The target is a DUF2158 domain-containing protein from Gammaproteobacteria.

Target sequence: MANLQPVVGTRYDIAPGEHMEIIAIGTRGIVVEYTDGRVELVDGDHWQVRQREVTRRSTVLKENGLRPQ

Starting antibody Fv, numbered sequentially along each chain: VH: EVQLVESGGGVVQPGRSLRLSCAASGFEFNIFMMHWVRQAPGKGLEWVAVIRHDGSEKYYADSVKGRFTISRDNSKSTLYLQMNNLRAEDTAVYYCARLGLGPPTGVTGSFNSGEYWGQGTLVTVSS VL: QSVLTQPPSVSAAPGQKVTISCSGSSSNIGRAGVSWYQQLPGTAPKLLIYDNNKRPSGIPDRFSGSKSGTSATLGITGLQTGDEADYYCGTREGGTPVRVFGGGTKLTVL

All structures and binding effects here come from computation rather than measurement.

## Design 1

Problem: Do aspartate in place of VH Gly102 and glycine in place of VH Thr108 give the target a stronger partner than the starting antibody, our first parent?

Solution: No, a weaker one is predicted. In the parent, these CDR-H3 residues graze target Arg38 and Leu41, respectively. The variant cannot be placed reliably, so contacts do not explain the loss.

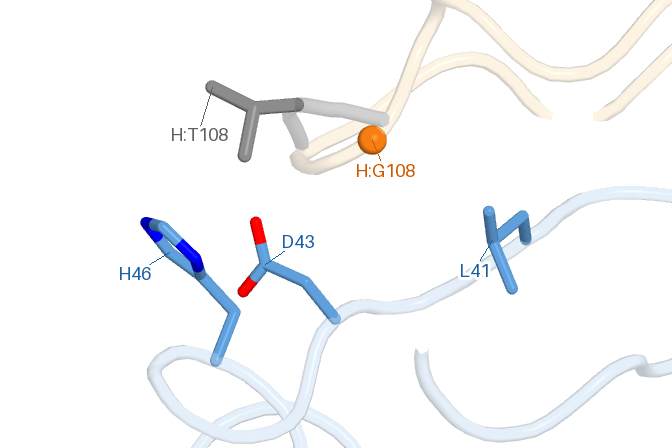
Glycine in place of VH Thr108, overlaid on the parent's pose, with the old side chain gray, the new residue orange, and target Leu41, Asp43 and His46 blue. The close-ups each come from a single predicted structure, whose polar contacts are dashed; a bond that most other predictions lack is treated as absent in the text.

## Design 2

Problem: What is threonine in place of VH Pro103 likely to do to binding?

Solution: Likely diminish it. The proline's light contact with target Arg38 disappears. Elsewhere, VL Arg31 and Arg99 lose hydrogen bonds to the target backbone, and VL Arg92 switches its salt bridge from target Glu18 to Asp36. Proline's rigidity may help hold the wider interface in register.

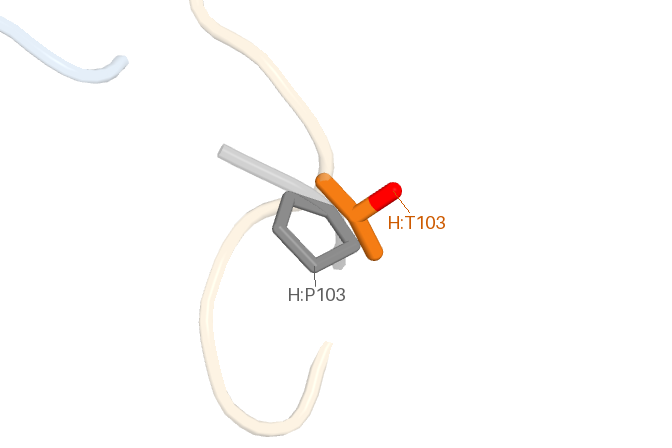
Threonine in place of VH Pro103, with no target residue near enough to draw.

## Design 3

Problem: Explain whether affinity rises or falls with tryptophan in place of VH Pro103 and tyrosine in place of VH Ser110.

Solution: Predicted affinity falls sharply. The proline only brushes target Arg38, the serine has no stable contact, and no dependable complex emerges afterward. Losing proline while adding bulky rings may distort CDR-H3.

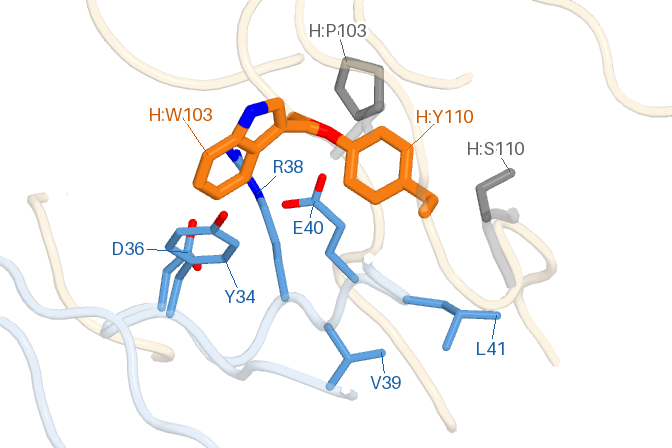
Tryptophan in place of VH Pro103 and tyrosine in place of VH Ser110, with target Tyr34, Asp36 and Arg38 through Leu41.

## Design 4

Problem: Would you expect serine in place of both VH Thr105 and VH Gly109 to help engage the target?

Solution: No, the pair should hinder engagement. Neither original residue holds the target steadily, and the variant's placement is uncertain, so contacts offer no explanation.

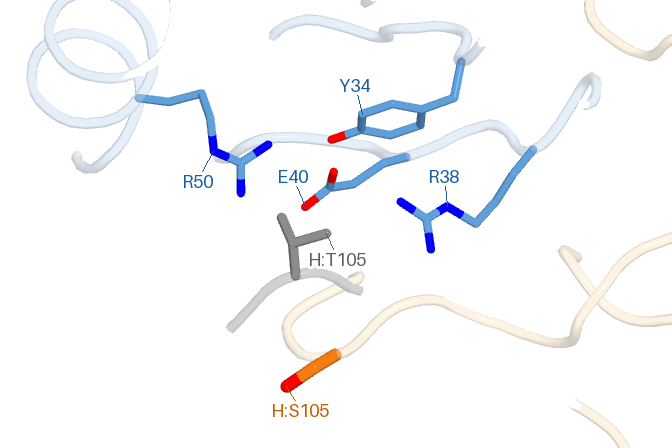
Serine in place of VH Thr105, with target Tyr34, Arg38, Glu40 and Arg50.

## Design 5

Problem: Does a design with tyrosine in place of VH Arg52 and glutamate in place of VH Gly100 outperform the parent?

Solution: No, it is predicted to bind far worse, with no trustworthy pose. In the parent, the glycine skims target Arg38, while the arginine forms salt bridges with target Glu21 and Glu33. Neutral tyrosine cannot replace those bridges, though either substitution could contribute.

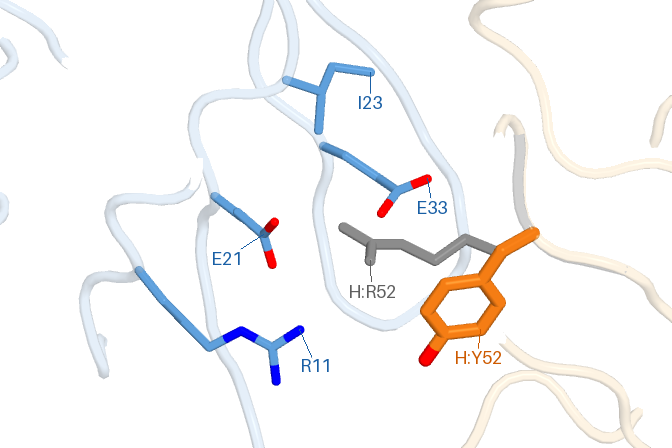
Tyrosine in place of VH Arg52, overlaid on the parent's pose, with target Arg11, Glu21, Ile23 and Glu33.

## Design 6

Problem: Could you check whether serine in place of VL Gly94 gives the target a stronger partner?

Solution: Yes, a stronger partner is predicted. Unlike the glycine, this CDR-L3 serine lightly touches target Glu18, and the backbone of neighboring VL Gly95 gains a hydrogen bond to that glutamate. Being less flexible, serine may settle the loop. This design becomes the parent.

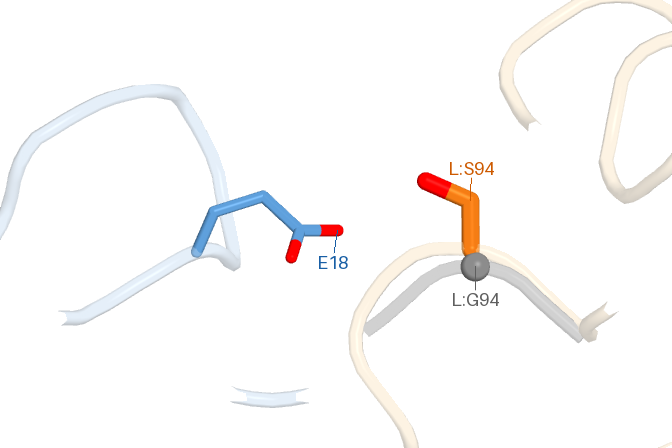
Serine in place of VL Gly94, with target Glu18.

## Design 7

Problem: What is alanine in place of VH Arg52 likely to do to binding?

Solution: Likely diminish it greatly. Alanine cannot keep the salt bridges from CDR-H2 to target Glu21 and Glu33, and no reliable pose remains. This lone substitution suggests that the arginine anchors the acidic pair, despite the like charge of target Arg11 nearby.

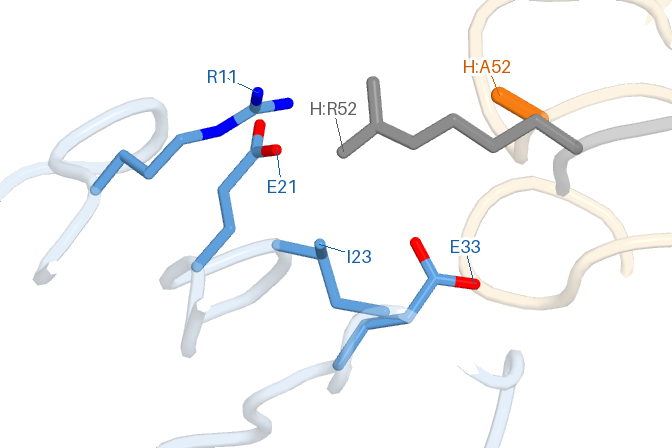
Alanine in place of VH Arg52, with target Arg11, Glu21, Ile23 and Glu33.

## Design 8

Problem: Explain whether the antibody gains or loses affinity with methionine in place of VH Ile31 and glutamine in place of VH Pro103.

Solution: It loses much predicted affinity. In the parent, the isoleucine rests against target Val39 and the proline skirts target Tyr34, Arg38 and Glu40. The variant's pose is unresolved; disturbed hydrophobic packing or a looser loop could be responsible.

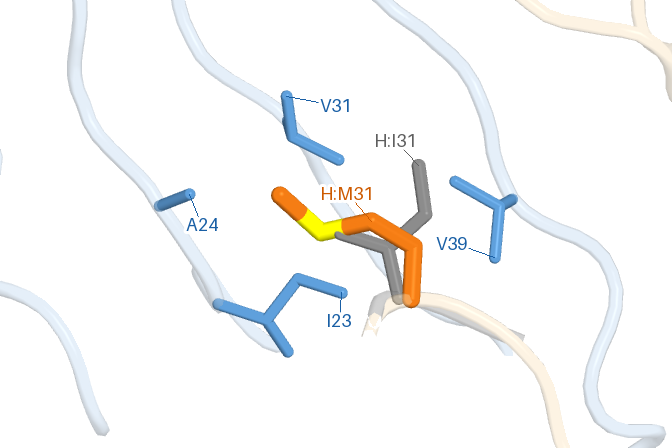
Methionine in place of VH Ile31, with target Ile23, Ala24, Val31 and Val39.

## Design 9

Problem: Would you expect threonine in place of VH Gly106 and histidine in place of VL Arg92 to aid engagement?

Solution: Yes, they should help. The histidine trades arginine's salt bridge with target Glu18 for a hydrogen bond and lies against target Thr35 as well as Asp36. VL Gly95 shifts its hydrogen bond to the backbone of target Gly17. A compact ring may fit better here, although VH position 106, without steady contact before or after, could act indirectly. Both substitutions carry forward.

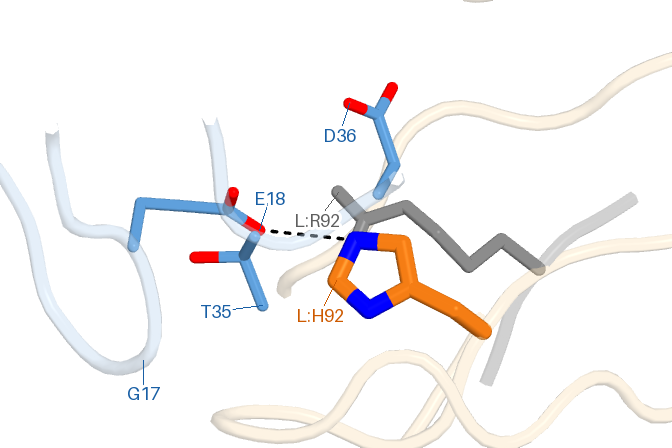
Histidine in place of VL Arg92, with target Gly17, Glu18, Thr35 and Asp36.

## Design 10

Problem: With leucine in place of VL Arg31 and lysine in place of VL Pro97, does the antibody outperform its parent?

Solution: No, it is predicted to underperform. The leucine keeps arginine's faint contact with target Pro16 but not Glu18. The proline grazes target Thr35, whereas the lysine forms a salt bridge with target Glu33. That bridge may not repay the loss of proline's rigidity or arginine's reach.

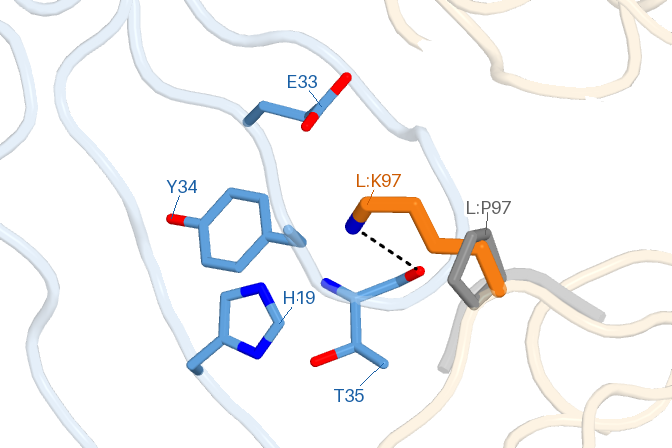
Lysine in place of VL Pro97, with target His19, Glu33, Tyr34 and Thr35.

## Design 11

Problem: Do asparagine in place of VH Phe32 and glutamate in place of VH Thr105 make a stronger partner?

Solution: No, an equivalent one is predicted, and the parent stays. Phenylalanine's packing against target Val39 fades to a touch, and threonine's marginal contact with target Leu41 vanishes. Neither appears essential here.

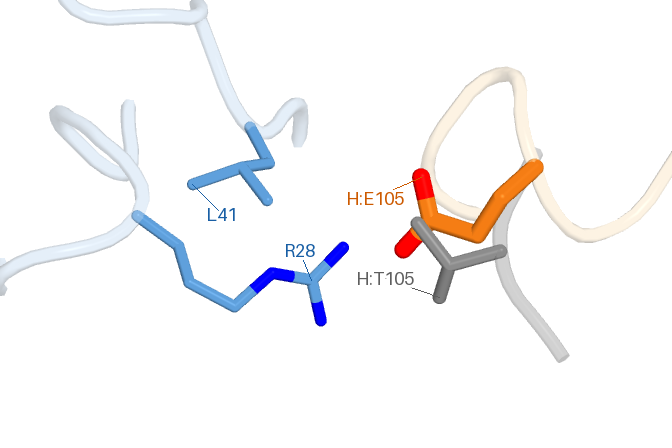
Glutamate in place of VH Thr105, with target Arg28 and Leu41.

## Design 12

Problem: What are arginine in place of VH Leu101 and isoleucine in place of VH Pro104 likely to do to binding?

Solution: Likely enhance it. The leucine merely brushes target Arg38, while the arginine makes a backbone-to-backbone hydrogen bond with target Val39, in a strand. VH position 104 has no lasting contact either way. Together the substitutions may reshape CDR-H3 enough to offset the positive charge now beside target Arg38. This design is the new parent.

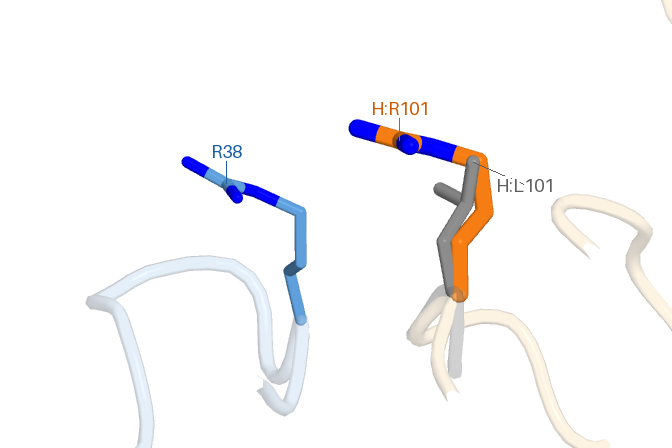
Arginine in place of VH Leu101, with target Arg38.

## Design 13

Problem: Explain whether affinity is gained or lost with isoleucine in place of VH Arg101 and arginine in place of VL His92.

Solution: Predicted affinity is lost. The salt bridge to target Glu18 returns and other VH contacts form, but the backbone hydrogen bonds with target Val39 and Gly17 disappear, as does packing against target Thr35. Backbone pairing may matter more, though the substitutions' effects cannot be separated.

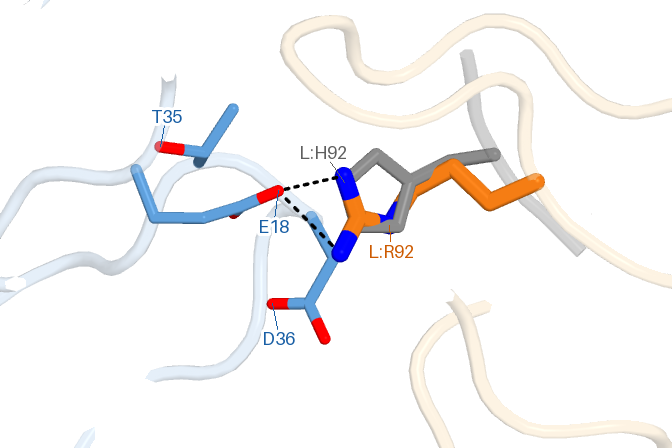
Arginine in place of VL His92, with target Glu18, Thr35 and Asp36.

## Design 14

Problem: Would you expect glutamate in place of VH Val107 to help engage the target?

Solution: No, modelled engagement seems unaffected, so the parent is retained. The valine leans on target Arg28, whereas glutamate finds no steady partner despite its complementary charge. That packing seems dispensable.

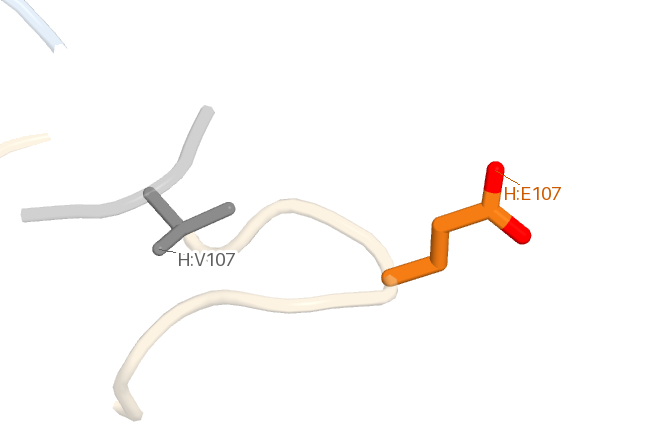
Glutamate in place of VH Val107, with the parent overlaid on the new pose and no target residue close enough to draw.

## Design 15

Problem: Does the design with asparagine in place of VL Arg99 outperform the parent?

Solution: No, it is computed to bind less well. Arginine's hydrogen bond to the backbone of target Asp36 is lost, probably because asparagine is too short. The antibody shifts, gaining some VH contacts but breaking the backbone bond between VH Arg101 and target Val39.

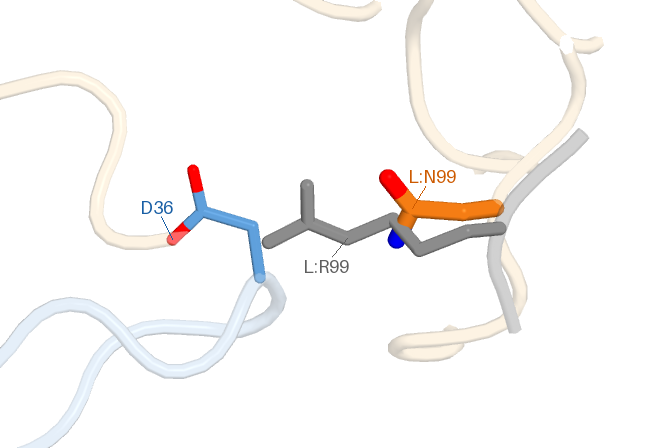
Asparagine in place of VL Arg99, with target Asp36.

## Design 16

Problem: Could you check whether threonine in place of VH Met33 makes a stronger partner?

Solution: No, a weaker one is expected. Both residues sit against target Gly37, but threonine replaces methionine's packing against target Glu33 with a hydrogen bond. The longer, nonpolar side chain may fill this space better.

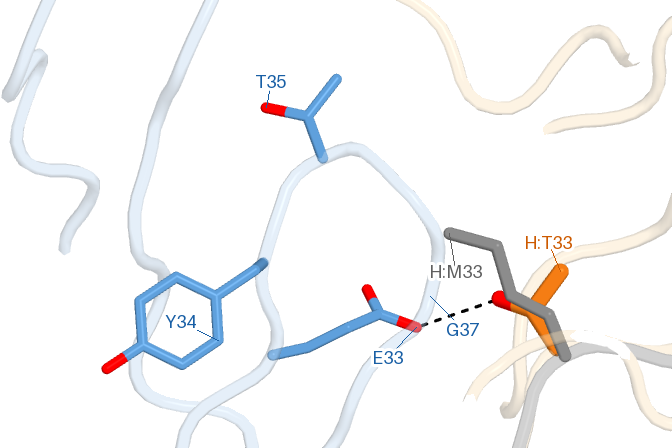
Threonine in place of VH Met33, with target Glu33, Tyr34, Thr35 and Gly37.

## What the predictions favor

Design 12 is the best overall, with a confidently modelled interface and far better predicted binding than the start. It carries VH Arg101, Ile104 and Thr106, with VL His92 and Ser94.

Its sequence: VH: EVQLVESGGGVVQPGRSLRLSCAASGFEFNIFMMHWVRQAPGKGLEWVAVIRHDGSEKYYADSVKGRFTISRDNSKSTLYLQMNNLRAEDTAVYYCARLGRGPITTVTGSFNSGEYWGQGTLVTVSS VL: QSVLTQPPSVSAAPGQKVTISCSGSSSNIGRAGVSWYQQLPGTAPKLLIYDNNKRPSGIPDRFSGSKSGTSATLGITGLQTGDEADYYCGTHESGTPVRVFGGGTKLTVL

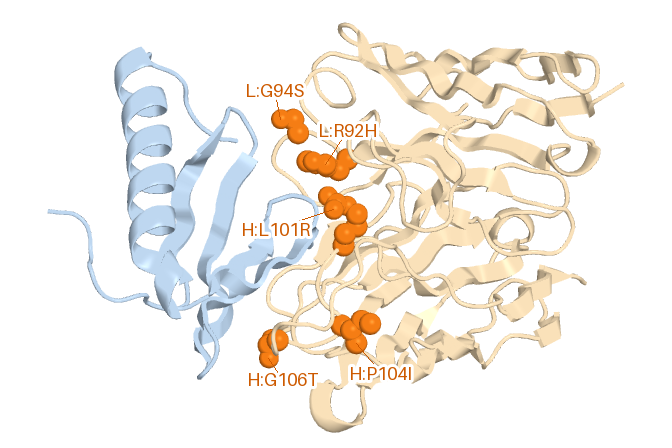
The final complex, with the target pale blue, the antibody pale orange and side chains that differ from the start as orange spheres.

The predictions favor a long, positive side chain at VH 52 to bridge target Glu21 and Glu33, methionine at VH 33 to cover target Glu33 and Gly37, and arginine at VL 99 to reach the backbone of target Asp36. Proline at VH 103 and serine at VL 94 are also preferred, perhaps for loop shape.

Paired substitutions give less direct support for histidine at VL 92, beside target Glu18, Thr35 and Asp36, and for loops that let VH Arg101 and VL Gly95 pair with the backbone of target Val39 and Gly17, respectively. VH positions 32, 105 and 107 appear more tolerant.

The predictions argue against shortening VH Arg52, VH Met33 or VL Arg99, replacing VH Pro103, or assuming that a new salt bridge or hydrogen bond repays lost packing or backbone pairing.